Client: The site on this SPOR domain-containing protein from Propionibacteriales mixes aromatic side chains, acidic groups and loop backbone. How does a binder cover the greasy parts while satisfying the polar ones?

The target is: MYDGAVILESLRVGTELGEIPLVVRKLSRYAMSTASADQPKVWSVLEFGVDDSRAEDLAKTLSEALDAPGWYADFHNDDEIFVVFPGRVFRYARGDSGARAEAQEFGRTLKIPEPQLDWTF

My starting minibinder, 64 residues long, is: SEDFQRQIIEQRIKQLDELLKSGSSLQLLKAFFWNILVEIEQSPVSDETKKKLREMLEEIKREI

Folding the sequences together gives this model.
Amino acid sequence: MYDGAVILESLRVGTELGEIPLVVRKLSRYAMSTASADQPKVWSVLEFGVDDSRAEDLAKTLSEALDAPGWYADFHNDDEIFVVFPGRVFRYARGDSGARAEAQEFGRTLKIPEPQLDWTF
Amino acid sequence: SEDFQRQIIEQRIKQLDELLKSGSSLQLLKAFFWNILVEIEQSPVSDETKKKLREMLEEIKREI
């Protein structure tokens, strides 16, 4: 089981994610006063689980659904993480600092605020 | 009171910690961290209290 979250406001209007079963773990909403000028000030968050056999399909679906620029999504298990940008999927072993740096560098090309890219996963 | 305002910020720091432990979105965790930092700096609490709150928040940041 991979676990992660998607920010609903990060998805293009009209997106439907009904073909891949998701375990709904939590729905929440937050005020984000530090959102970029292009990001909404309220983020609606779905925390989910997805079966191992569907994880690559979910990553591809999210890469096609993410609204650009400025958004990414991620989900992980104990061993691996998917980091998904509009049109690009990174899948790497947790702790692989070189692969992480490649994903972070790609994110910098997408107007994602730098403080939102400095994770250590 | 200063104690009340400090407690509100401490509760938000606890909420960030809970989001980290649940494995929530990296983008949310980072944005939430910065929201709390701005709230600390704008808070009408003493500089000493701000320093203590920043230290609590930075401990969580090391895990993101």

Consultant: Mostly through its second helix, which lies against target residues including Y30, W43, Y72 and W119 and hydrogen-bonds to the target loop around T34. Nothing here is measured in a lab: the structures are predicted, and each effect is judged by computation. Each variant is compared with the working design, the best one so far.

Client: With A31E, would you call the binder stronger or weaker?

Consultant: Weaker, by prediction. Binder A31 rests against target W43, and its backbone hydrogen-bonds to target T34. The glutamate variant cannot be placed reliably, so I can only infer that a longer, charged side chain fits badly there.

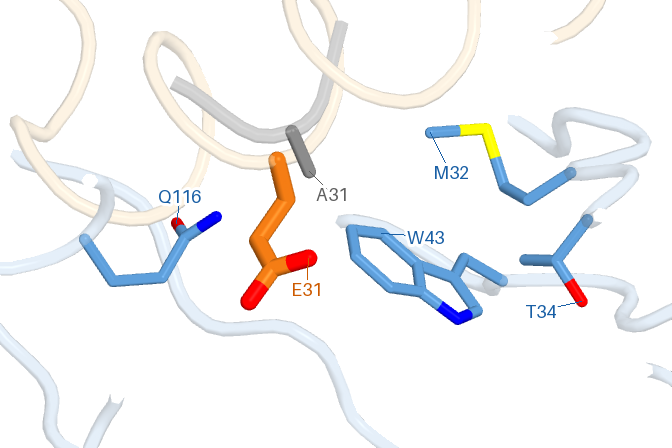
Binder edit A31E, old side chain gray and new orange, with target M32, T34, W43 and Q116 in blue. Here and below, any dashes link polar atoms that lie close in one sampled model; the text counts only contacts that most of the models share.

Client: Do L28R and K61H leave affinity intact?

Consultant: No, predicted affinity drops sharply. Binder L28 sits among target Y30, M32 and V45, while K61, in the third helix, has no steady partner. No dependable arrangement emerges. Burying a charge in that hydrophobic patch is a plausible cause, but the edits aren't separated.

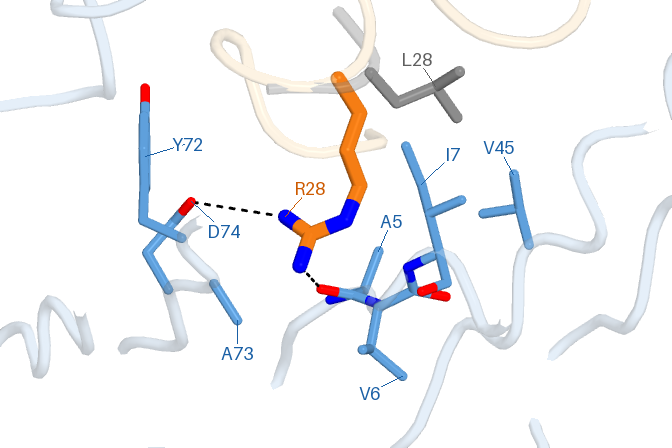
Binder edit L28R, with target residues including I7, V45, Y72 and D74.

Client: Before I order L28F with N35D, does the pair hurt binding?

Consultant: No, it is predicted to help, and both edits enter the working design. Phenylalanine keeps leucine's partners and also reaches target I7 and W43. Aspartate keeps the hydrogen bonds to target S33 and T34, though not the one to the backbone of target A31. Fuller packing, a better acceptor for that loop, or both could be responsible.

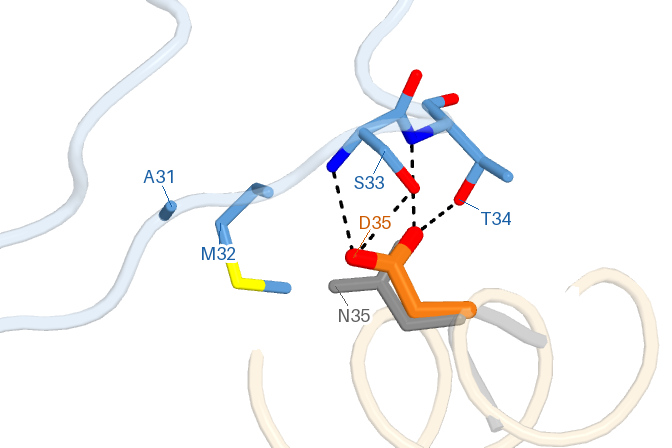
Binder edit N35D, with target A31, M32, S33 and T34.

Client: If we introduce E63L, should we expect improvement?

Consultant: No, expect no meaningful change. This third-helix glutamate only grazes target T120 and F121, and leucine merely brushes F121. The working design keeps E63.

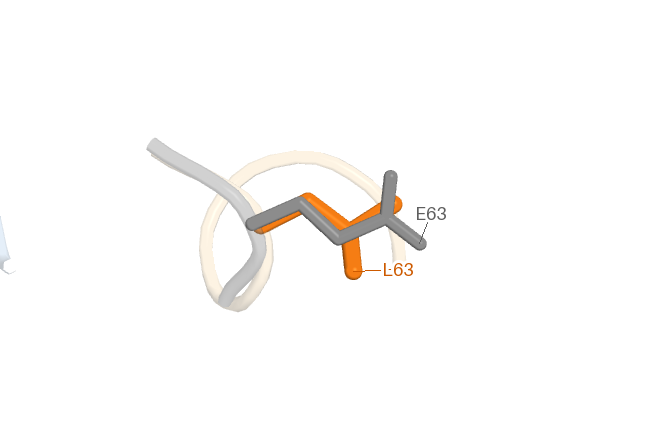
Binder edit E63L, with no target residue near enough to draw.

Client: Would A31R make a stronger or weaker binder?

Consultant: Much weaker, the prediction says. Alanine's contact with target W43 gives way to a complex too uncertain to interpret. Since both charges fare badly here, I suspect limited room.

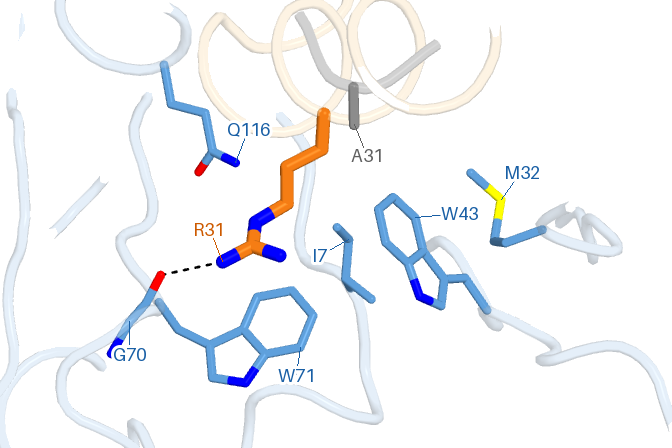
Binder edit A31R, with target residues including M32, W43, W71 and Q116.

Client: Does affinity survive K30V?

Consultant: Predicted affinity actually increases, so V30 is carried forward. Valine stays against target Q116 and W119 but gives up lysine's salt bridge and hydrogen bond with target D118. Binder K61 now bonds to that aspartate's backbone and binder I64 to the backbone of target F121, while binder L26 leaves target Y72. A compact side chain may let the binder's tail settle closer.

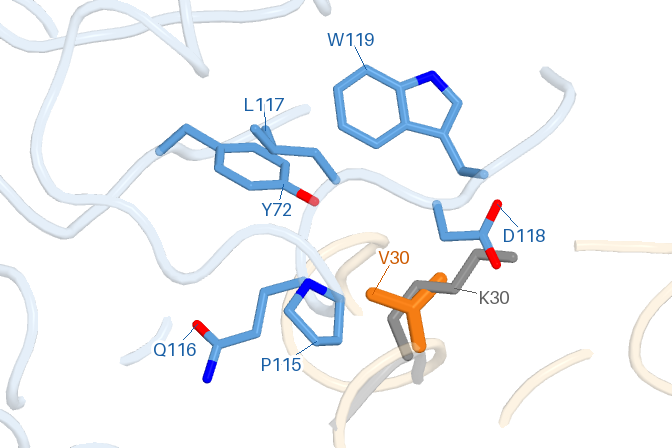
Binder edit K30V, with target residues including Q116, D118 and W119.

Client: Before F32Q goes on the order sheet, does it hurt?

Consultant: Yes, modelled binding suffers. Binder F32 lies against target Y30, whereas glutamine meets target M32, and binder F28 loses target I7. The ring may help seat its neighbours.

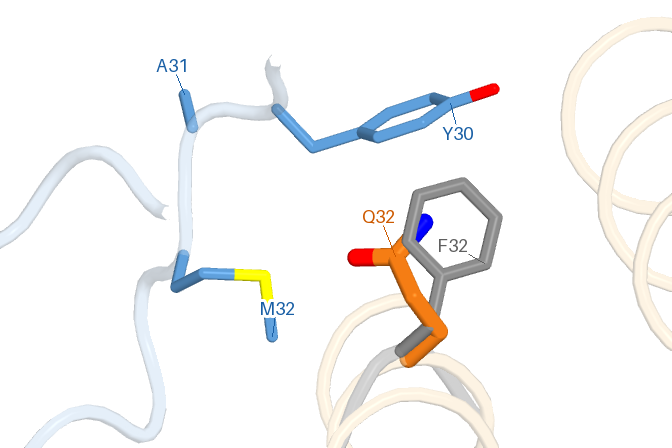
Binder edit F32Q, with target Y30, A31 and M32.

Client: Should we expect a gain from F28W with W34Q?

Consultant: No, expect a decline. Tryptophan at 28 misses target I7, and binder L19 and F32 both come off target Y30. Glutamine at 34 keeps target P115 and adds T34. The larger ring may disturb the packing, though removing W34 could matter too.

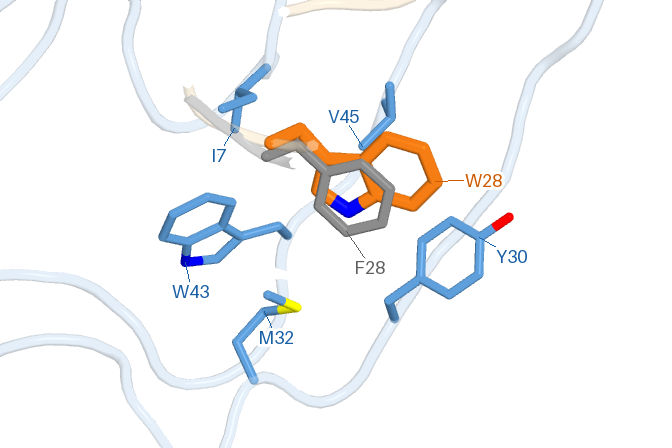
Binder edit F28W, with target I7, Y30, M32, W43 and V45.

Client: Stronger or weaker with Q27Y and D35L?

Consultant: Far weaker, as computed. Tyrosine keeps glutamine's packing partners and finds new hydrogen bonds to target Q39 and D74, but loses those to target G70 and Y72. Leucine at 35 touches only target M32 and cannot replace aspartate's bonds to S33 and T34. Both edits probably leave target backbone groups unsatisfied.

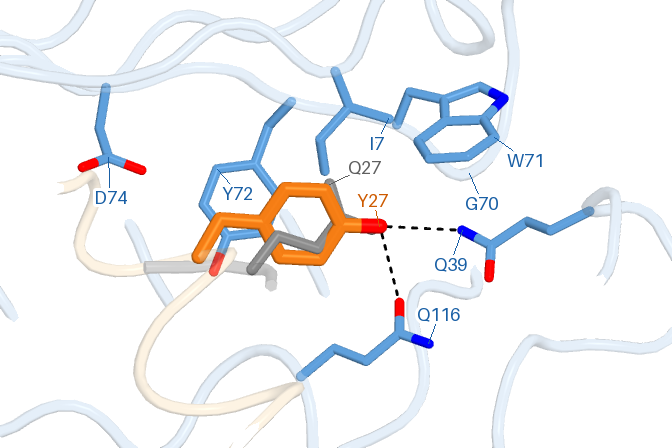
Binder edit Q27Y, with target residues including Q39, G70, Y72 and Q116.

Client: Do Q7K and S24D preserve affinity?

Consultant: No, predicted affinity drops. Position 7 in the first helix has no stable target contact either way. Binder S24, in a loop, lies against target E47, so aspartate puts two negative charges together. Repulsion is the likely cost, although binder F32 also loses target Y30.

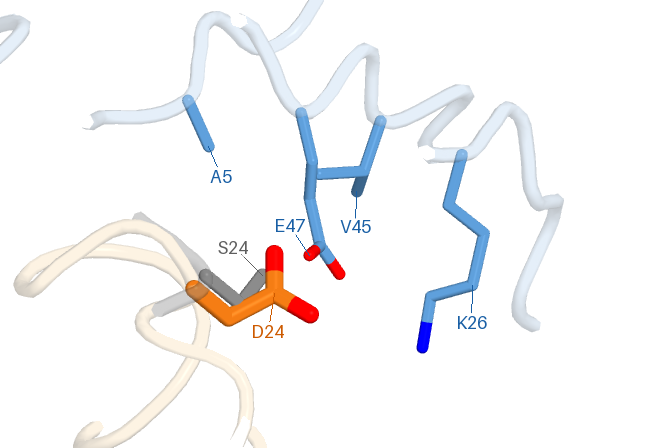
Binder edit S24D, with target A5, K26, V45 and E47.

Client: If I order G23E with A31L, will binding suffer?

Consultant: Yes, severely in the prediction. Binder G23 hardly reaches target G4 and A5, while glutamate hydrogen-bonds to target H76. Leucine keeps target W43 and adds Q116. Yet binder Q27 loses target I7 and W43, and binder S24 loses target E47. The new contacts seem to displace more useful ones.

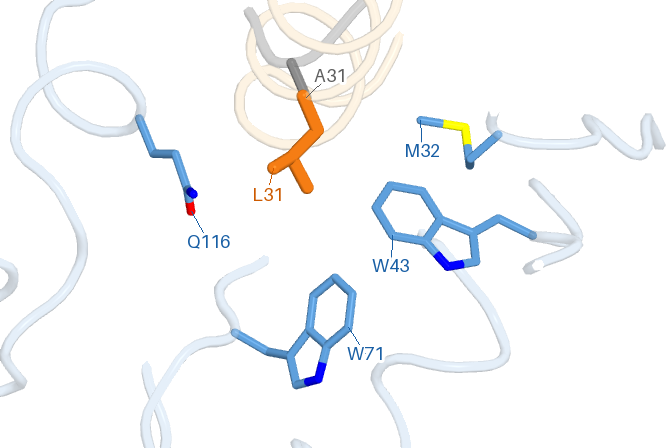
Binder edit A31L, with target M32, W43, W71 and Q116.

Client: Should Q15L improve the binder?

Consultant: No, expect about the same. Leucine turns a glancing contact between the first helix and target Y30 into real packing, but without evident benefit, so Q15 stays.

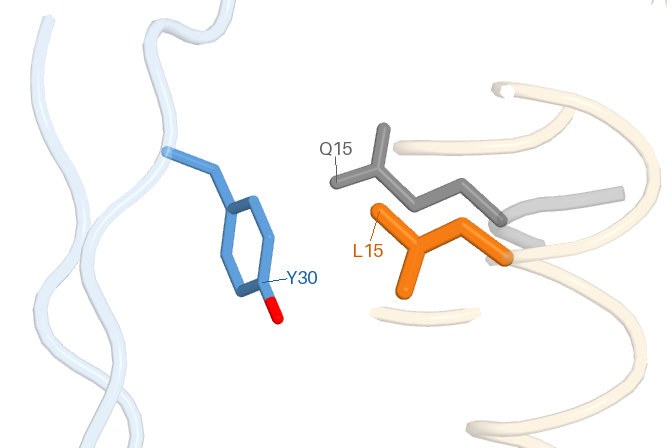
Binder edit Q15L, with target Y30.

Client: How would you call D35Y with I64S, stronger or weaker?

Consultant: Much weaker by prediction, with no trustworthy placement. Binder D35 normally bonds to target S33 and T34, and binder I64 to target T120 and F121. Those tail bonds use backbone, which serine also has, so I lean toward the bulky tyrosine as the cause, without proof.

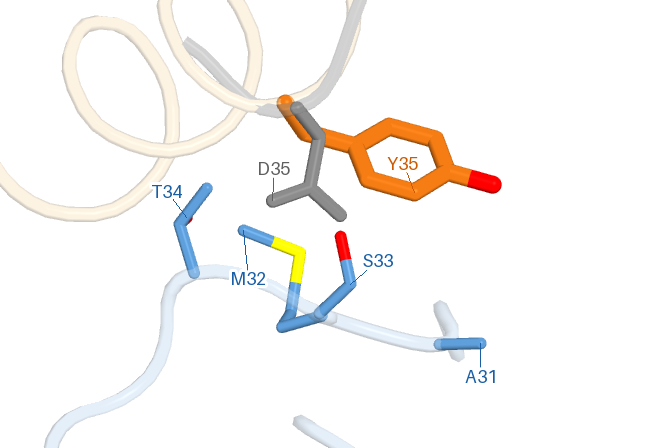
Binder edit D35Y, with target A31, M32, S33 and T34.

Client: Is affinity intact after F32R and D35S?

Consultant: No, computed affinity falls. Arginine trades target Y30 for M32 and a hydrogen bond to the backbone of target A31. Serine bonds only to target S33, and binder F28 loses target I7. Binder A31 gains a backbone bond to target T34, apparently too little to compensate.

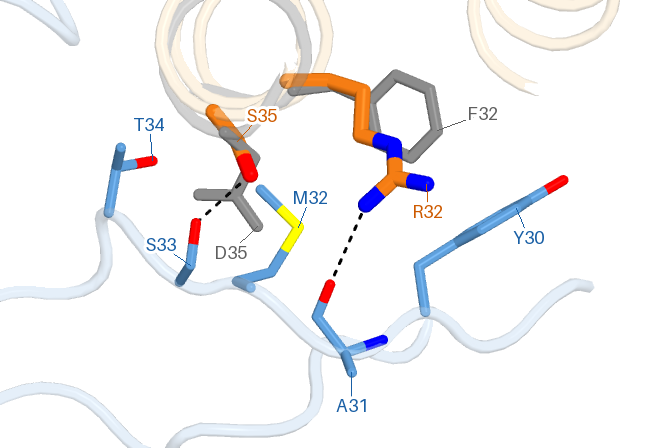
Binder edits D35S and F32R, with target Y30, A31, M32, S33 and T34.

Client: Before I order R12K with V38K, do they do any harm?

Consultant: No, they are predicted to help, and both join the working design. Position 12 has no lasting target contact before or after. At 38, in the second helix, lysine lies against target T34, which valine only skims. Its reach may explain the gain, though neither edit appears alone. Binder F32 loses target Y30 here too, so that contact seems dispensable.

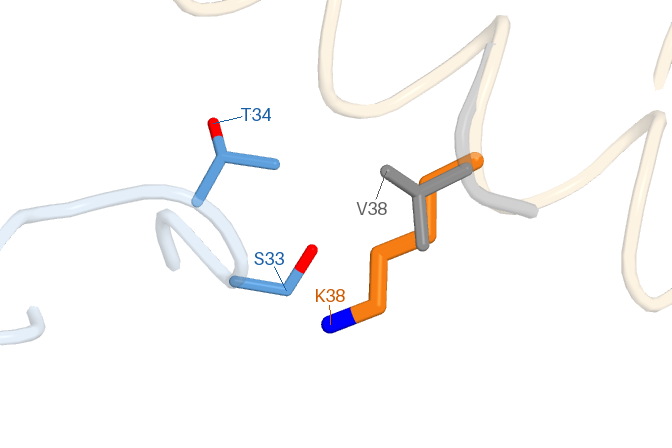
Binder edit V38K, with target S33 and T34.

Client: With S24F and R62L, should we expect improvement?

Consultant: No, expect a large decline. Phenylalanine keeps serine's contact with target E47 and adds A5, Y30 and V45, while position 62 scarcely meets target T120 either way. Binder A31 and I64 also gain packing. The contacts don't explain this result.

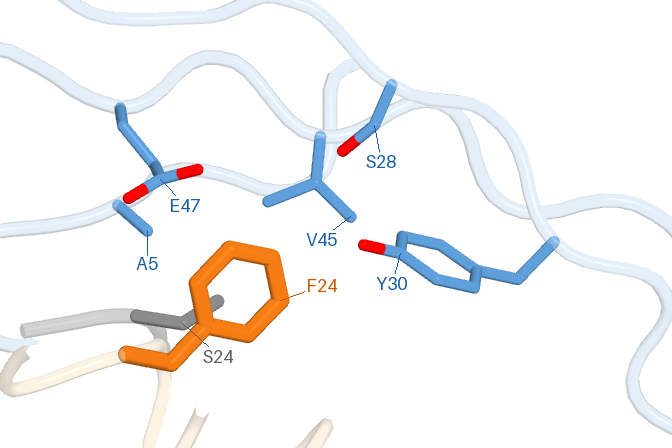
Binder edit S24F, with target A5, S28, Y30, V45 and E47.

Client: Is the binder stronger or weaker with L19M and D35Q?

Consultant: Neither; it is predicted to be comparable, so the working design stands. Methionine covers target Y30 as leucine does. Glutamine loses target T34 but hydrogen-bonds to target S33 and the backbone of target A31, suggesting that a neutral polar group can serve this loop too.

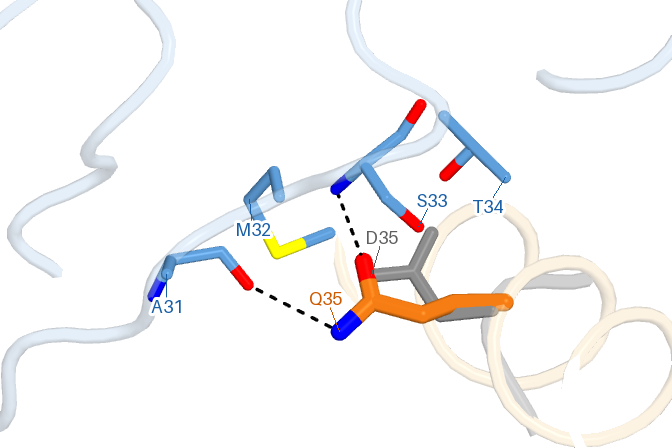
Binder edit D35Q, with target A31, M32, S33 and T34.

Client: Do L29A and A31Y leave affinity intact?

Consultant: No, predicted affinity falls steeply. Position 29 has no regular target partner in either form. Tyrosine keeps target W43 and adds M32 and Q116, but binder L19, L20 and S25 lose target Y30, F121 and A5 respectively, while binder K12 and Q15 gain contacts. The ring may lever the binder into a different position, though L29A could also loosen its fold.

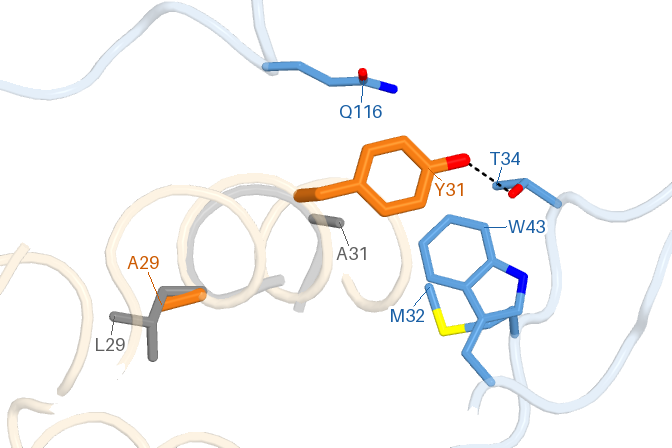
Binder edits A31Y and L29A, with target M32, T34, W43 and Q116.

Client: Which design comes out best overall?

Consultant: The one carrying R12K, L28F, K30V, N35D and V38K. It is predicted to be far better than the start, with moderate confidence in its modelled interface.

Its sequence is: SEDFQRQIIEQKIKQLDELLKSGSSLQFLVAFFWDILKEIEQSPVSDETKKKLREMLEEIKREI

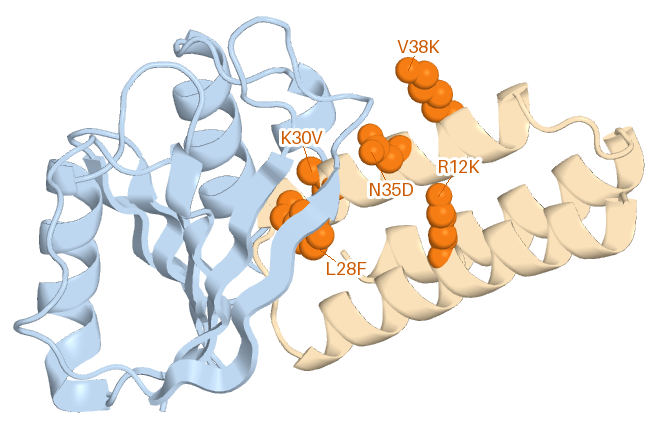
The whole final complex, target pale blue and binder pale orange, with side chains that differ from the start as orange spheres.

Client: So what does this target want from a binder?

Consultant: The predictions favor a second helix that combines close packing with hydrogen bonds to target backbone. Binder L26 covers target W119 and F121, Q27 bonds to target G70 and Y72, and F28 fills the patch around target I7, W43 and V45. They favor compact valine at 30, small alanine at 31, phenylalanine at 32, and a polar acceptor such as aspartate at 35. Binder W34 and K38 lie against target T34, while K61 pairs with target D118 and the backbone of I64 holds target T120 and F121.

They argue against bulk or charge at 31. Less certainly, because those edits come in pairs, they also disfavor arginine or tryptophan at 28, tyrosine at 27, aspartate or phenylalanine at 24, and leucine, tyrosine or serine at 35. Extra contacts alone are no reason to expect tighter binding.